# An antibody Fv at the surface of glutaredoxin 3

The starting design is an antibody Fv that grips its target, glutaredoxin 3, with both heavy (HC) and light (LC) chains.

Target sequence: MTKVMMYTLSTCPWCKKTKQWFNDRNIPFDFVDYDKAEKDEQKVIQDRVRKENLTLSFPIVYIDDKVIQGYSPDKYDEMMSKK

Starting design: VH: DVQLQESGPSLVKPSQTLSLTCSVTGDPYLLGDWSWIRKFPGNRLEYMGYVNGNGLTYYNPSLKSRISITRDTSKNQYYLDLNSVTTEDTATYYCANHLGEYWGQGTLVTVSA VL: DIVLTQSPATLSVTPGNSVSLSCRASQSIDDGLHWYQQKSHESPRLLIKYATRRESGIPSRFRGRGRGTRFRLSINSVETEDFGMYFCQQAEDDPLTFGGGTKLEIK

In silico complex, binder last:
């Protein structure tokens, strides 16, 4: 079963579009709104972003263990098709 | 530490394009989503828009036909272009990260003939 | 656009006393309200996000409360460095909007 998880901002239009893209296709996902997370969870996210050589730019989408930063429907399609 | 600094002209004539640069230094992972905000005389603040890490933008609808926000990741710089300005665009312009945690010191731009 | 109305426009206080600033939203924004301080000749400084969450380095004398349409910022035992402008900002719906500000000045 494909696991989809994302880090988002609750105030980010592109994050809202990303959630809608998965919802429209009935693809379940988990998410954490970074801007609403507690400081400890924010630090965990920051540390993961550093480890993966990303920036704090949202959304950050994980499809299984692959990461896609930004709203990129074509890349989401590609990753979902390989599964 | 992250530091932001706005730069550009302090005087722009009506009908011209206002062009500002935000230069960012410090921790590069914090160079993600960046906004422009302006403060009018009389202390009214207006959110203008932002650009994210892969170049996608959101603009305040009140400015949509006149505003462009862009970035140059190799220079850690963010740009504001506001076209066809009038005296009503006179304000102090700030760049900030989208979450509002880091702000530049602001630059006053006067639009006058 | 969501309109934020701040009151009072000006609040005069003697240092050591406590104050409360009001921000009212034209529609429910749940807890999506932030408070900024801006001192003379300085940039805005984020104090409180999501109605109640103090940012790192903000003194505990600053407390935010509210949900829905009515929000308050309290400052217990005002200090001389607290004088300046205070703005609320909603973060629930686009475009993001700011209140008109409350000026906190020495009595």
């Amino acid at each position: 079963m494909t696991k989809v998880m994302m880090y988002t901002l609750s105030t980010c239009p592109w994050c809202k579009k990303t959630k809608q893209w998965f919802n429209d296709r009935n693809i379940p996902f988990d998410f954490v709104d970074y801007d609403k997370a507690e400081k400890d969870e924010q630090k965990v996210i920051q540390d993961r972003v550093r480890k993966e050589n990303l920036t704090l730019s949202f959304p950050i989408v994980y499809i299984d263990d692959k990461v896609i930063q930004g709203y990129s429907p074509d890349k989401y399609d590609e990753m979902m098709s390989k599964k | 530490d992250v530091q932001l600094q706005e730069s550009g002209p302090s005087l722009v004539k009506p009908s011209q394009t206002l062009s500002l640069t935000c230069s960012v230094t410090g921790d590069p992972y914090l160079l993600g989503d960046w906004s422009w905000i302006r403060k009018f005389p009389g202390n009214r603040l207006e959110y203008m828009g932002y650009v994210n890490g892969n170049g996608l933008t959101y603009y305040n609808p009140s400015l949509k036909s006149r505003i462009s926000i862009t970035r140059d990741t190799s220079k850690n710089q963010y740009y504001l272009d506001l076209n066809s300005v009038t005296t009503e665009d006179t304000a102090t312009y700030y760049c900030a990260n989208h979450l509002g945690e880091y702000w530049g010191q602001g630059t006053l731009v006067t639009v006058s003939a | 656009d969501i309109v934020l109305t701040q009151s009072p426009a000006t609040l005069s206080v003697t240092p050591g006393n406590s104050v409360s600033l009001s921000c009212r939203a034209s529609q429910s924004i749940d807890d999506g309200l932030h408070w900024y301080q801006q001192k003379s000749h300085e940039s805005p400084r984020l104090l409180i996000k999501y109605a109640t969450r103090r940012e790192s380095g903000i003194p505990s004398r600053f407390r935010g409360r509210g949900r829905g349409t009515r929000f308050r910022l309290s400052i217990n035992s005002v200090e001389t460095e607290d004088f300046g402008m205070y703005f609320c900002q909603q973060a629930e719906d686009d475009p993001l909007t700011f209140g008109g500000g409350t000026k906190l000045e020495i009595k």

Numbering is sequential along each chain, and residues without an HC or LC label belong to the target. HC CDR-H1 lies against the target's Gln46–Arg50 helix and Leu56–Phe58 loop, while CDR-H2 covers Pro13, Trp14 and Tyr71. The LC forms salt bridges with Lys16, Lys36 and Lys39.

Every structure and effect here comes from computer prediction, with no laboratory measurement. Each mutant is compared with the working design, the best so far, which initially is the starting design.

## CDR-H2 and the Pro13–Trp14 patch

What does HC Leu56Ile + HC Tyr58His do? HC Leu56 packs against Trp14 and Tyr71, and HC Tyr58 against Pro13.

Result: The pair is expected to reduce affinity sharply. The histidine keeps Pro13, but the isoleucine loses Tyr71 and HC Tyr50 leaves Pro13. Thinner cover over this hydrophobic patch may be the cost.

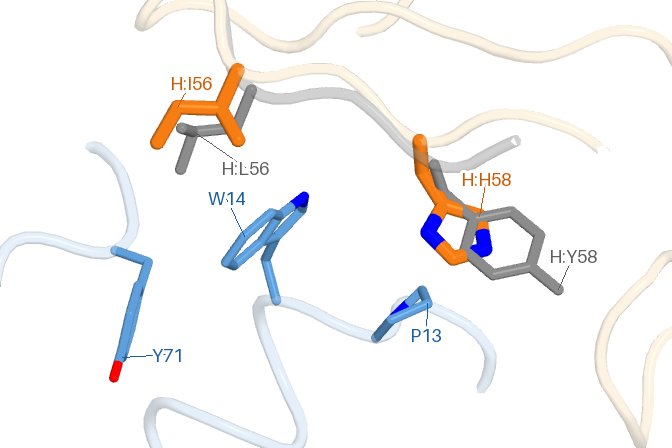
HC Leu56Ile + HC Tyr58His near Pro13, Trp14 and Tyr71, with old side chains gray, new ones orange and target residues blue. Throughout, dashed lines are the polar contacts of just the one model drawn; the text goes by what most predictions agree on, which may be fewer bonds.

How does HC Gly53Arg + HC Tyr58Ile + LC Asp94Thr fare? The glycine's backbone hydrogen-bonds to Ser57, the tyrosine rests on Pro13, and the aspartate pairs with Lys16.

Result: This mutant is strongly disfavored by the calculation. The arginine adds packing on Thr55 and Ser57, the isoleucine meets Pro13 and Trp14, and the threonine trades the salt bridge for Pro13. HC Tyr50 again leaves Pro13, so the new shapes may fit poorly.

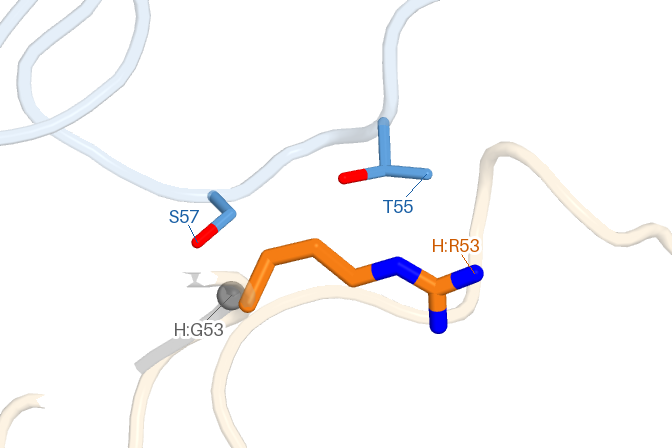
HC Gly53Arg beside Thr55 and Ser57.

What about HC Leu56Thr + LC Ser56Tyr? The leucine spans Trp14 and Tyr71, while the serine only grazes Lys39.

Result: The change is predicted to be very damaging. The new tyrosine stays peripheral, and the threonine reaches only Trp14. Like isoleucine, it branches close to the backbone, which may keep it from Tyr71.

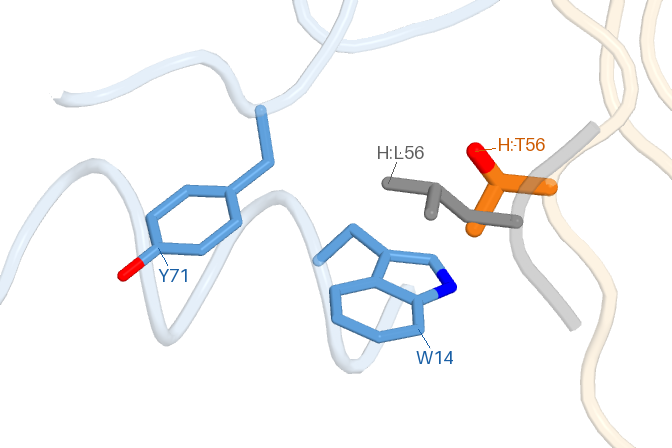
HC Leu56Thr with Trp14 and Tyr71.

## CDR-H1, CDR-L3 and their neighbors

What follows from HC Tyr29Phe + LC Asp94Val? The tyrosine hydrogen-bonds to Gln46 and packs against Gln46, Arg50 and target Leu56. The aspartate pairs with Lys16.

Result: The pair is expected to enhance affinity and becomes the working design. The phenylalanine gives up the Gln46 hydrogen bond but adds Val49 and Thr55 to its packing. The valine brushes Thr11 and Pro13, and LC Leu96 meets Thr11. Nonpolar contact may repay the lost polar bonds at either site.

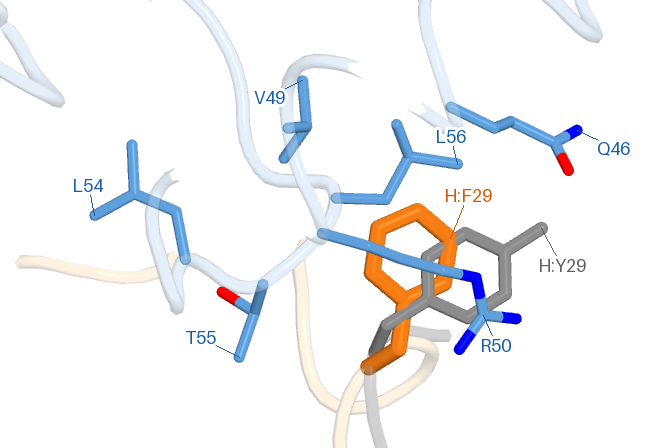
HC Tyr29Phe among Gln46, Val49, Arg50, Thr55 and target Leu56.

How does HC Gly32Asp + LC Asp93Asn compare? The glycine skims the Thr55–Ser57 loop, and in the working design LC Asp93 pairs with Lys16.

Result: The mutant is computed to be unfavorable. The new aspartate packs on Thr55, but the neutral asparagine loses Lys16. HC Asp27 also loses its salt bridge to Arg50, and two hydrogen bonds to the target backbone vanish as another forms, suggesting that CDR-H1 shifts.

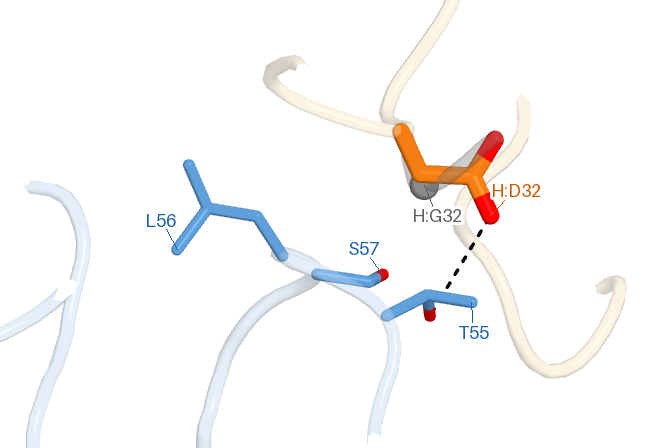
HC Gly32Asp against Thr55, Ser57 and target Leu56.

What happens with HC Pro28Leu + HC Gly53Tyr? The proline lightly touches Thr55, and the glycine's backbone bonds to Ser57.

Result: The calculation disfavors this pair. The leucine finds no lasting contact. The tyrosine keeps the Ser57 bond and reaches Gln69, but HC Asp33 loses its bond to the Phe58 backbone, perhaps displaced by the added bulk.

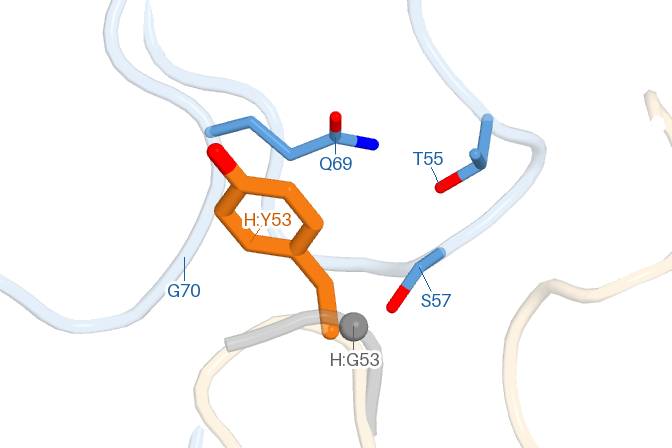
HC Gly53Tyr near Ser57 and Gln69.

What is the effect of HC Leu30Pro + HC Leu56His + LC Glu92Tyr? HC Leu30 has no stable contact, HC Leu56 spans Trp14 and Tyr71, and the glutamate grazes Thr11.

Result: This trio is predicted to be advantageous and becomes the working design. The histidine keeps both aromatic partners, while the proline and tyrosine touch the target only lightly. HC Gly32 and HC Asn54 gain hydrogen bonds to the backbones of target Leu56 and Gln69, and LC Asp31 regains Lys36. Proline may stiffen CDR-H1, though no substitution can be credited alone.

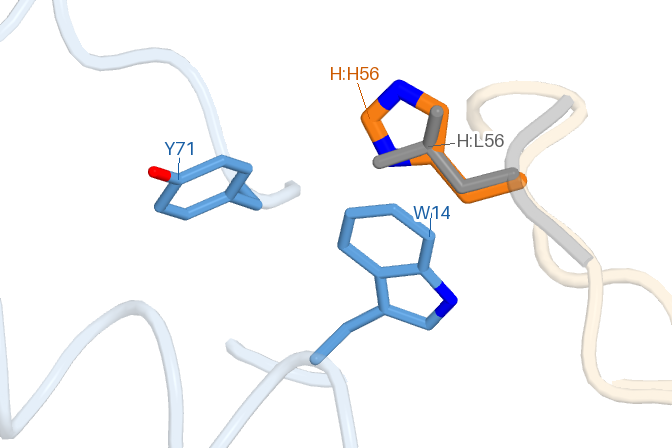
HC Leu56His with Trp14 and Tyr71.

## The aromatic pair and the Ser57 loop

How does HC His56Tyr + LC Glu55Phe + LC Ala91Gly perform? The histidine packs on Trp14 and Tyr71. The glutamate now only brushes Lys39, and the alanine skims Ser10 and Thr11.

Result: A large drop in affinity is expected. The tyrosine keeps both partners and adds a bond to the Tyr71 backbone, the phenylalanine loses Lys39, and the glycine still skims its neighbors. These contacts do not explain so large a loss.

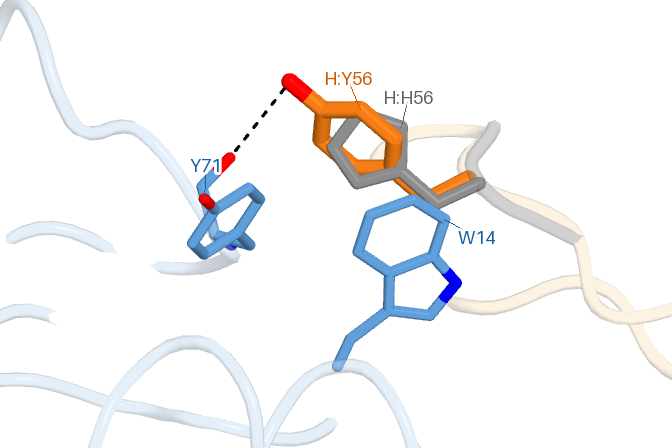
HC His56Tyr with Trp14 and Tyr71.

What does HC Pro28Thr + HC Asp33Met change? The proline grazes Thr55, while the aspartate hydrogen-bonds to Ser57 and the Phe58 backbone.

Result: The pair is predicted to be damaging. The threonine makes no steady contact, and the methionine packs on Leu9, Ser57 and Phe58 without either hydrogen bond. These polar groups probably need a polar partner.

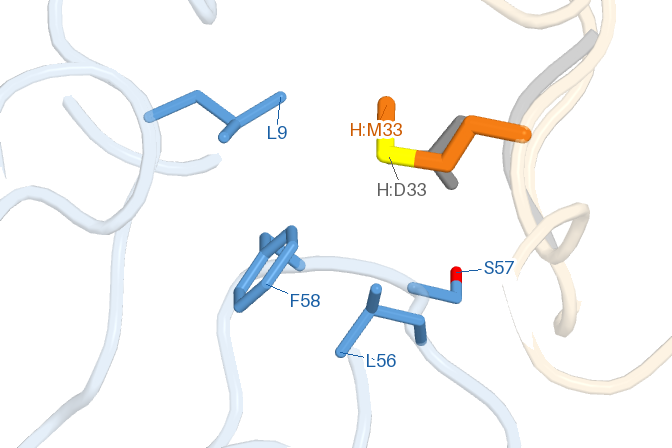
HC Asp33Met near Leu9, Ser57 and Phe58.

What about HC Gly53Leu + HC His56Leu? The glycine bonds to Ser57, and the histidine lies against Trp14 and Tyr71.

Result: This mutant is computed to be unfavorable. Those contacts persist, and HC Leu53 adds packing on Ser57 and Gln69. However, HC Phe29 loses Leu54 and HC Gly32 loses its backbone bond. Every larger residue tried at HC position 53 accompanies a loss, hinting at limited room.

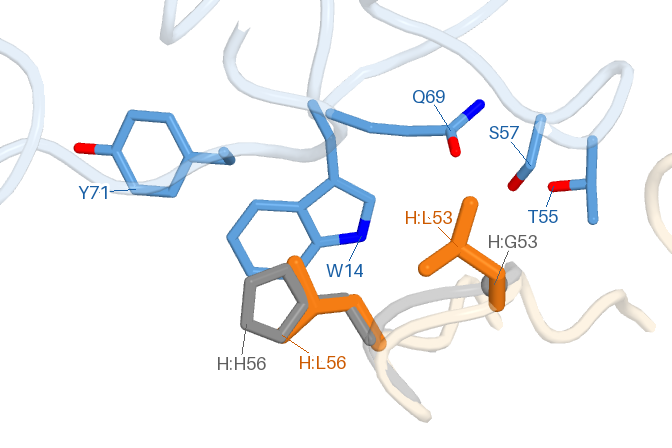
HC Gly53Leu + HC His56Leu near Trp14, Ser57, Gln69 and Tyr71.

## Contacts around Pro13 and Gln69

How does HC Pro28Thr + LC Val94Ser fare? The proline brushes Thr55, and the valine now packs on Pro13.

Result: The substitutions are expected to reduce affinity. The threonine loses touch with the target, and the serine only skims Thr11 and Pro13. A small polar side chain probably covers the Pro13 ring less well.

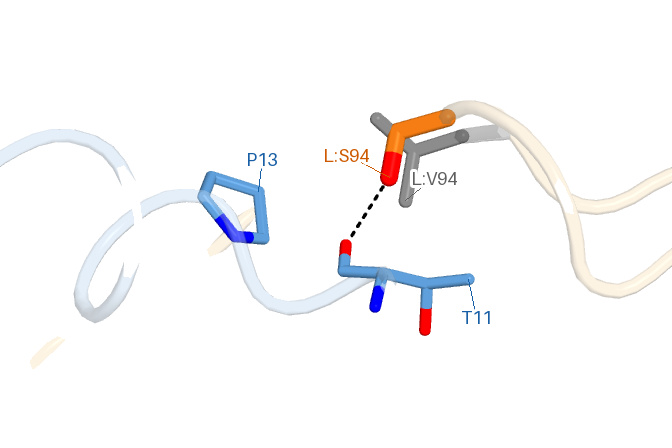
LC Val94Ser beside Thr11 and Pro13.

What happens with HC Pro28Thr + HC Asn54Gln? The proline grazes Thr55, and the asparagine bonds to the Gln69 backbone.

Result: The pair is predicted to be tolerated, with little change, and is not adopted. The threonine again lacks contact, and the glutamine swaps the hydrogen bond for packing on Gln69 and Gly70. If HC Pro28Thr is mild, as this suggests, HC Asp33Met and LC Val94Ser likely drove the earlier losses.

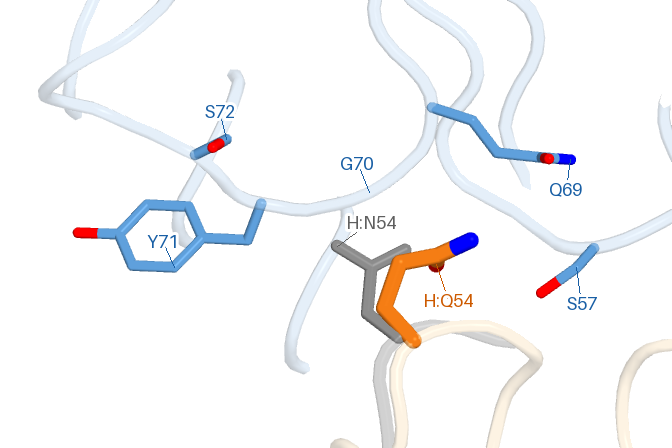
HC Asn54Gln near Gln69 and Gly70.

What follows from HC His56Leu + LC Tyr92Glu + LC Val94Ser? The histidine meets Trp14 and Tyr71, the tyrosine brushes Thr11, and the valine covers Pro13.

Result: The calculation disfavors this mutant. The leucine and glutamate keep their predecessors' contacts, but the serine loosens on Pro13, LC Leu96 leaves Thr11, and HC Asn54 loses Gln69. Reduced packing by CDR-L3 may contribute.

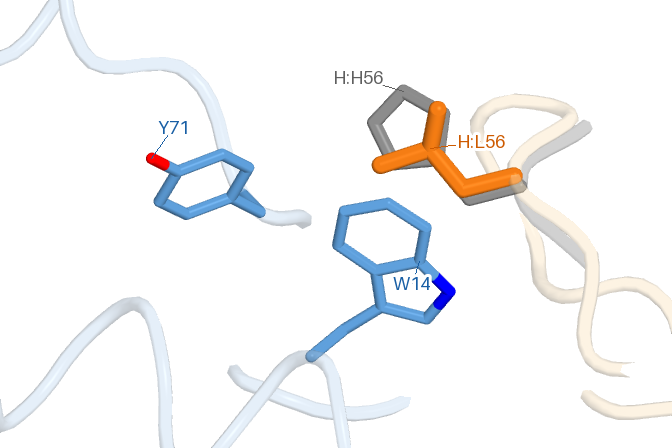
HC His56Leu with Trp14 and Tyr71.

## The Lys36 and Arg50 flanks

What does HC Tyr50Phe + LC Arg53Leu + LC Leu96Thr do? The tyrosine rests on Pro13, the arginine bonds to the Lys36 backbone, and the leucine packs on Thr11.

Result: The trio is computed to be highly unfavorable. The phenylalanine touches Pro13 and Trp14, but both new LC residues lose contact, and HC Phe29 and HC Asp33 lose bonds to the target backbone. Removing two LC supports may unsettle the whole interface.

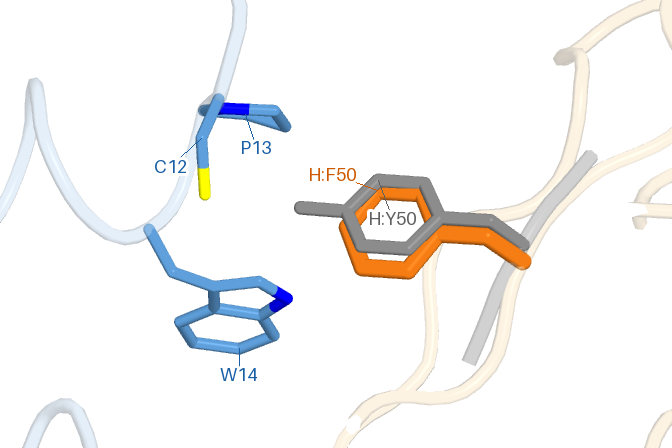
HC Tyr50Phe near Pro13 and Trp14.

How does HC Gly32Leu + HC Thr57Tyr + LC Tyr50His compare? The glycine's backbone bonds to target Leu56, and the threonine's to Trp14. The tyrosine bonds to Ser10 and Asp35 and packs on Asp35 and Lys36.

Result: This mutant is predicted to be severely damaging. Both HC backbone bonds disappear. The histidine keeps the packing and bonds to the Asp35 backbone, but misses Ser10. HC Phe29 also loses contacts, so a side chain at HC position 32 may crowd CDR-H1, as aspartate seemed to.

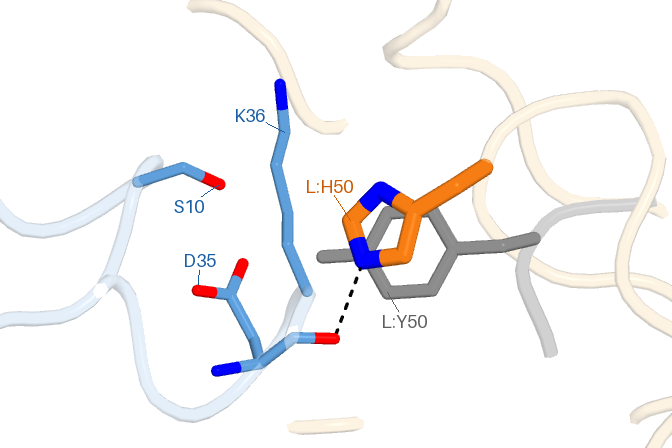
LC Tyr50His with Ser10, Asp35 and Lys36.

What is the effect of HC Asp27Ser + HC Phe29Gln + HC Asn54Gln? The aspartate pairs with Arg50, the phenylalanine nestles between that helix and the Leu54–Leu56 loop, and the asparagine bonds to Gln69.

Result: Affinity is expected to stay about the same, and the working design stands. The salt bridge and ring packing disappear. HC Gln29 bonds to Arg50, HC Pro30 packs on Thr55, and HC Gln54 meets Gln69 and Gly70. These contacts may compensate, though they hardly explain such tolerance.

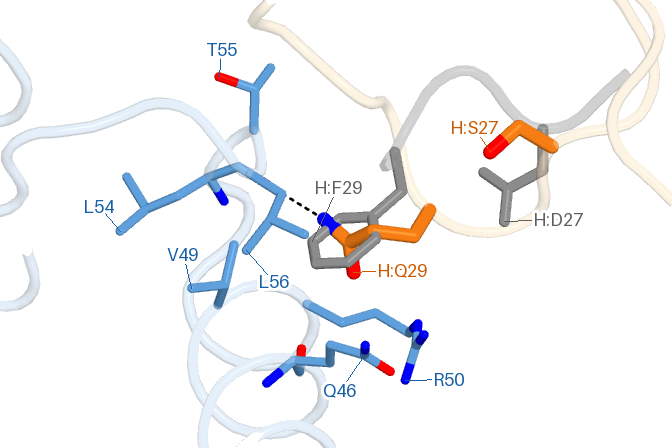
HC Asp27Ser + HC Phe29Gln near Gln46, Arg50, Thr55 and target Leu56.

## What the target wants

The best design carries HC Tyr29Phe + HC Leu30Pro + HC Leu56His + LC Glu92Tyr + LC Asp94Val. The calculation strongly favors it over the start and models its interface with confidence.

Final design: VH: DVQLQESGPSLVKPSQTLSLTCSVTGDPFPLGDWSWIRKFPGNRLEYMGYVNGNGHTYYNPSLKSRISITRDTSKNQYYLDLNSVTTEDTATYYCANHLGEYWGQGTLVTVSA VL: DIVLTQSPATLSVTPGNSVSLSCRASQSIDDGLHWYQQKSHESPRLLIKYATRRESGIPSRFRGRGRGTRFRLSINSVETEDFGMYFCQQAYDVPLTFGGGTKLEIK

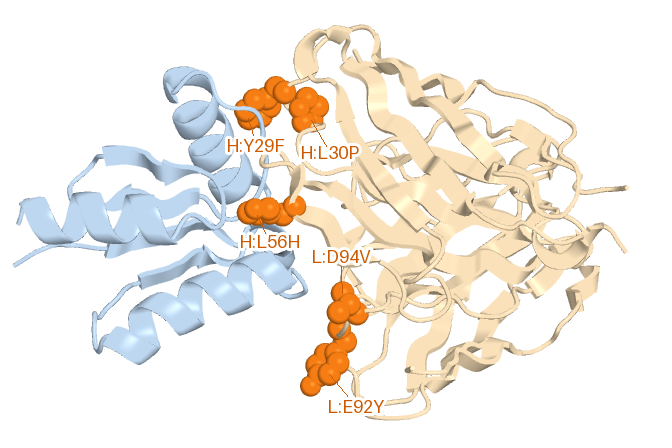
The final complex, with the target pale blue, the binder pale orange and side chains that differ from the start as orange spheres.

Because substitutions were made in groups, preferences at single positions remain inferences. The predictions favor covering the target's hydrophobic patch: histidine at HC 56 across Trp14 and Tyr71, tyrosines at HC 50 and 58 and valine at LC 94 on Pro13, and leucine at LC 96 on Thr11. Along the Ser57 loop they favor glycines at HC 32 and 53 and a hydrogen-bonding aspartate at HC 33. LC Tyr50 and LC Arg53 supply hydrogen bonds around Asp35 and Lys36, while LC Asp31 and LC Asp93 balance Lys36 and Lys16. HC 27, 28, 29 and 54 appear more forgiving.

The predictions argue against bulk at HC 32 or 53, isoleucine or threonine at HC 56, serine at LC 94, and exchanging the hydrogen bonds of HC Asp33 for nonpolar packing.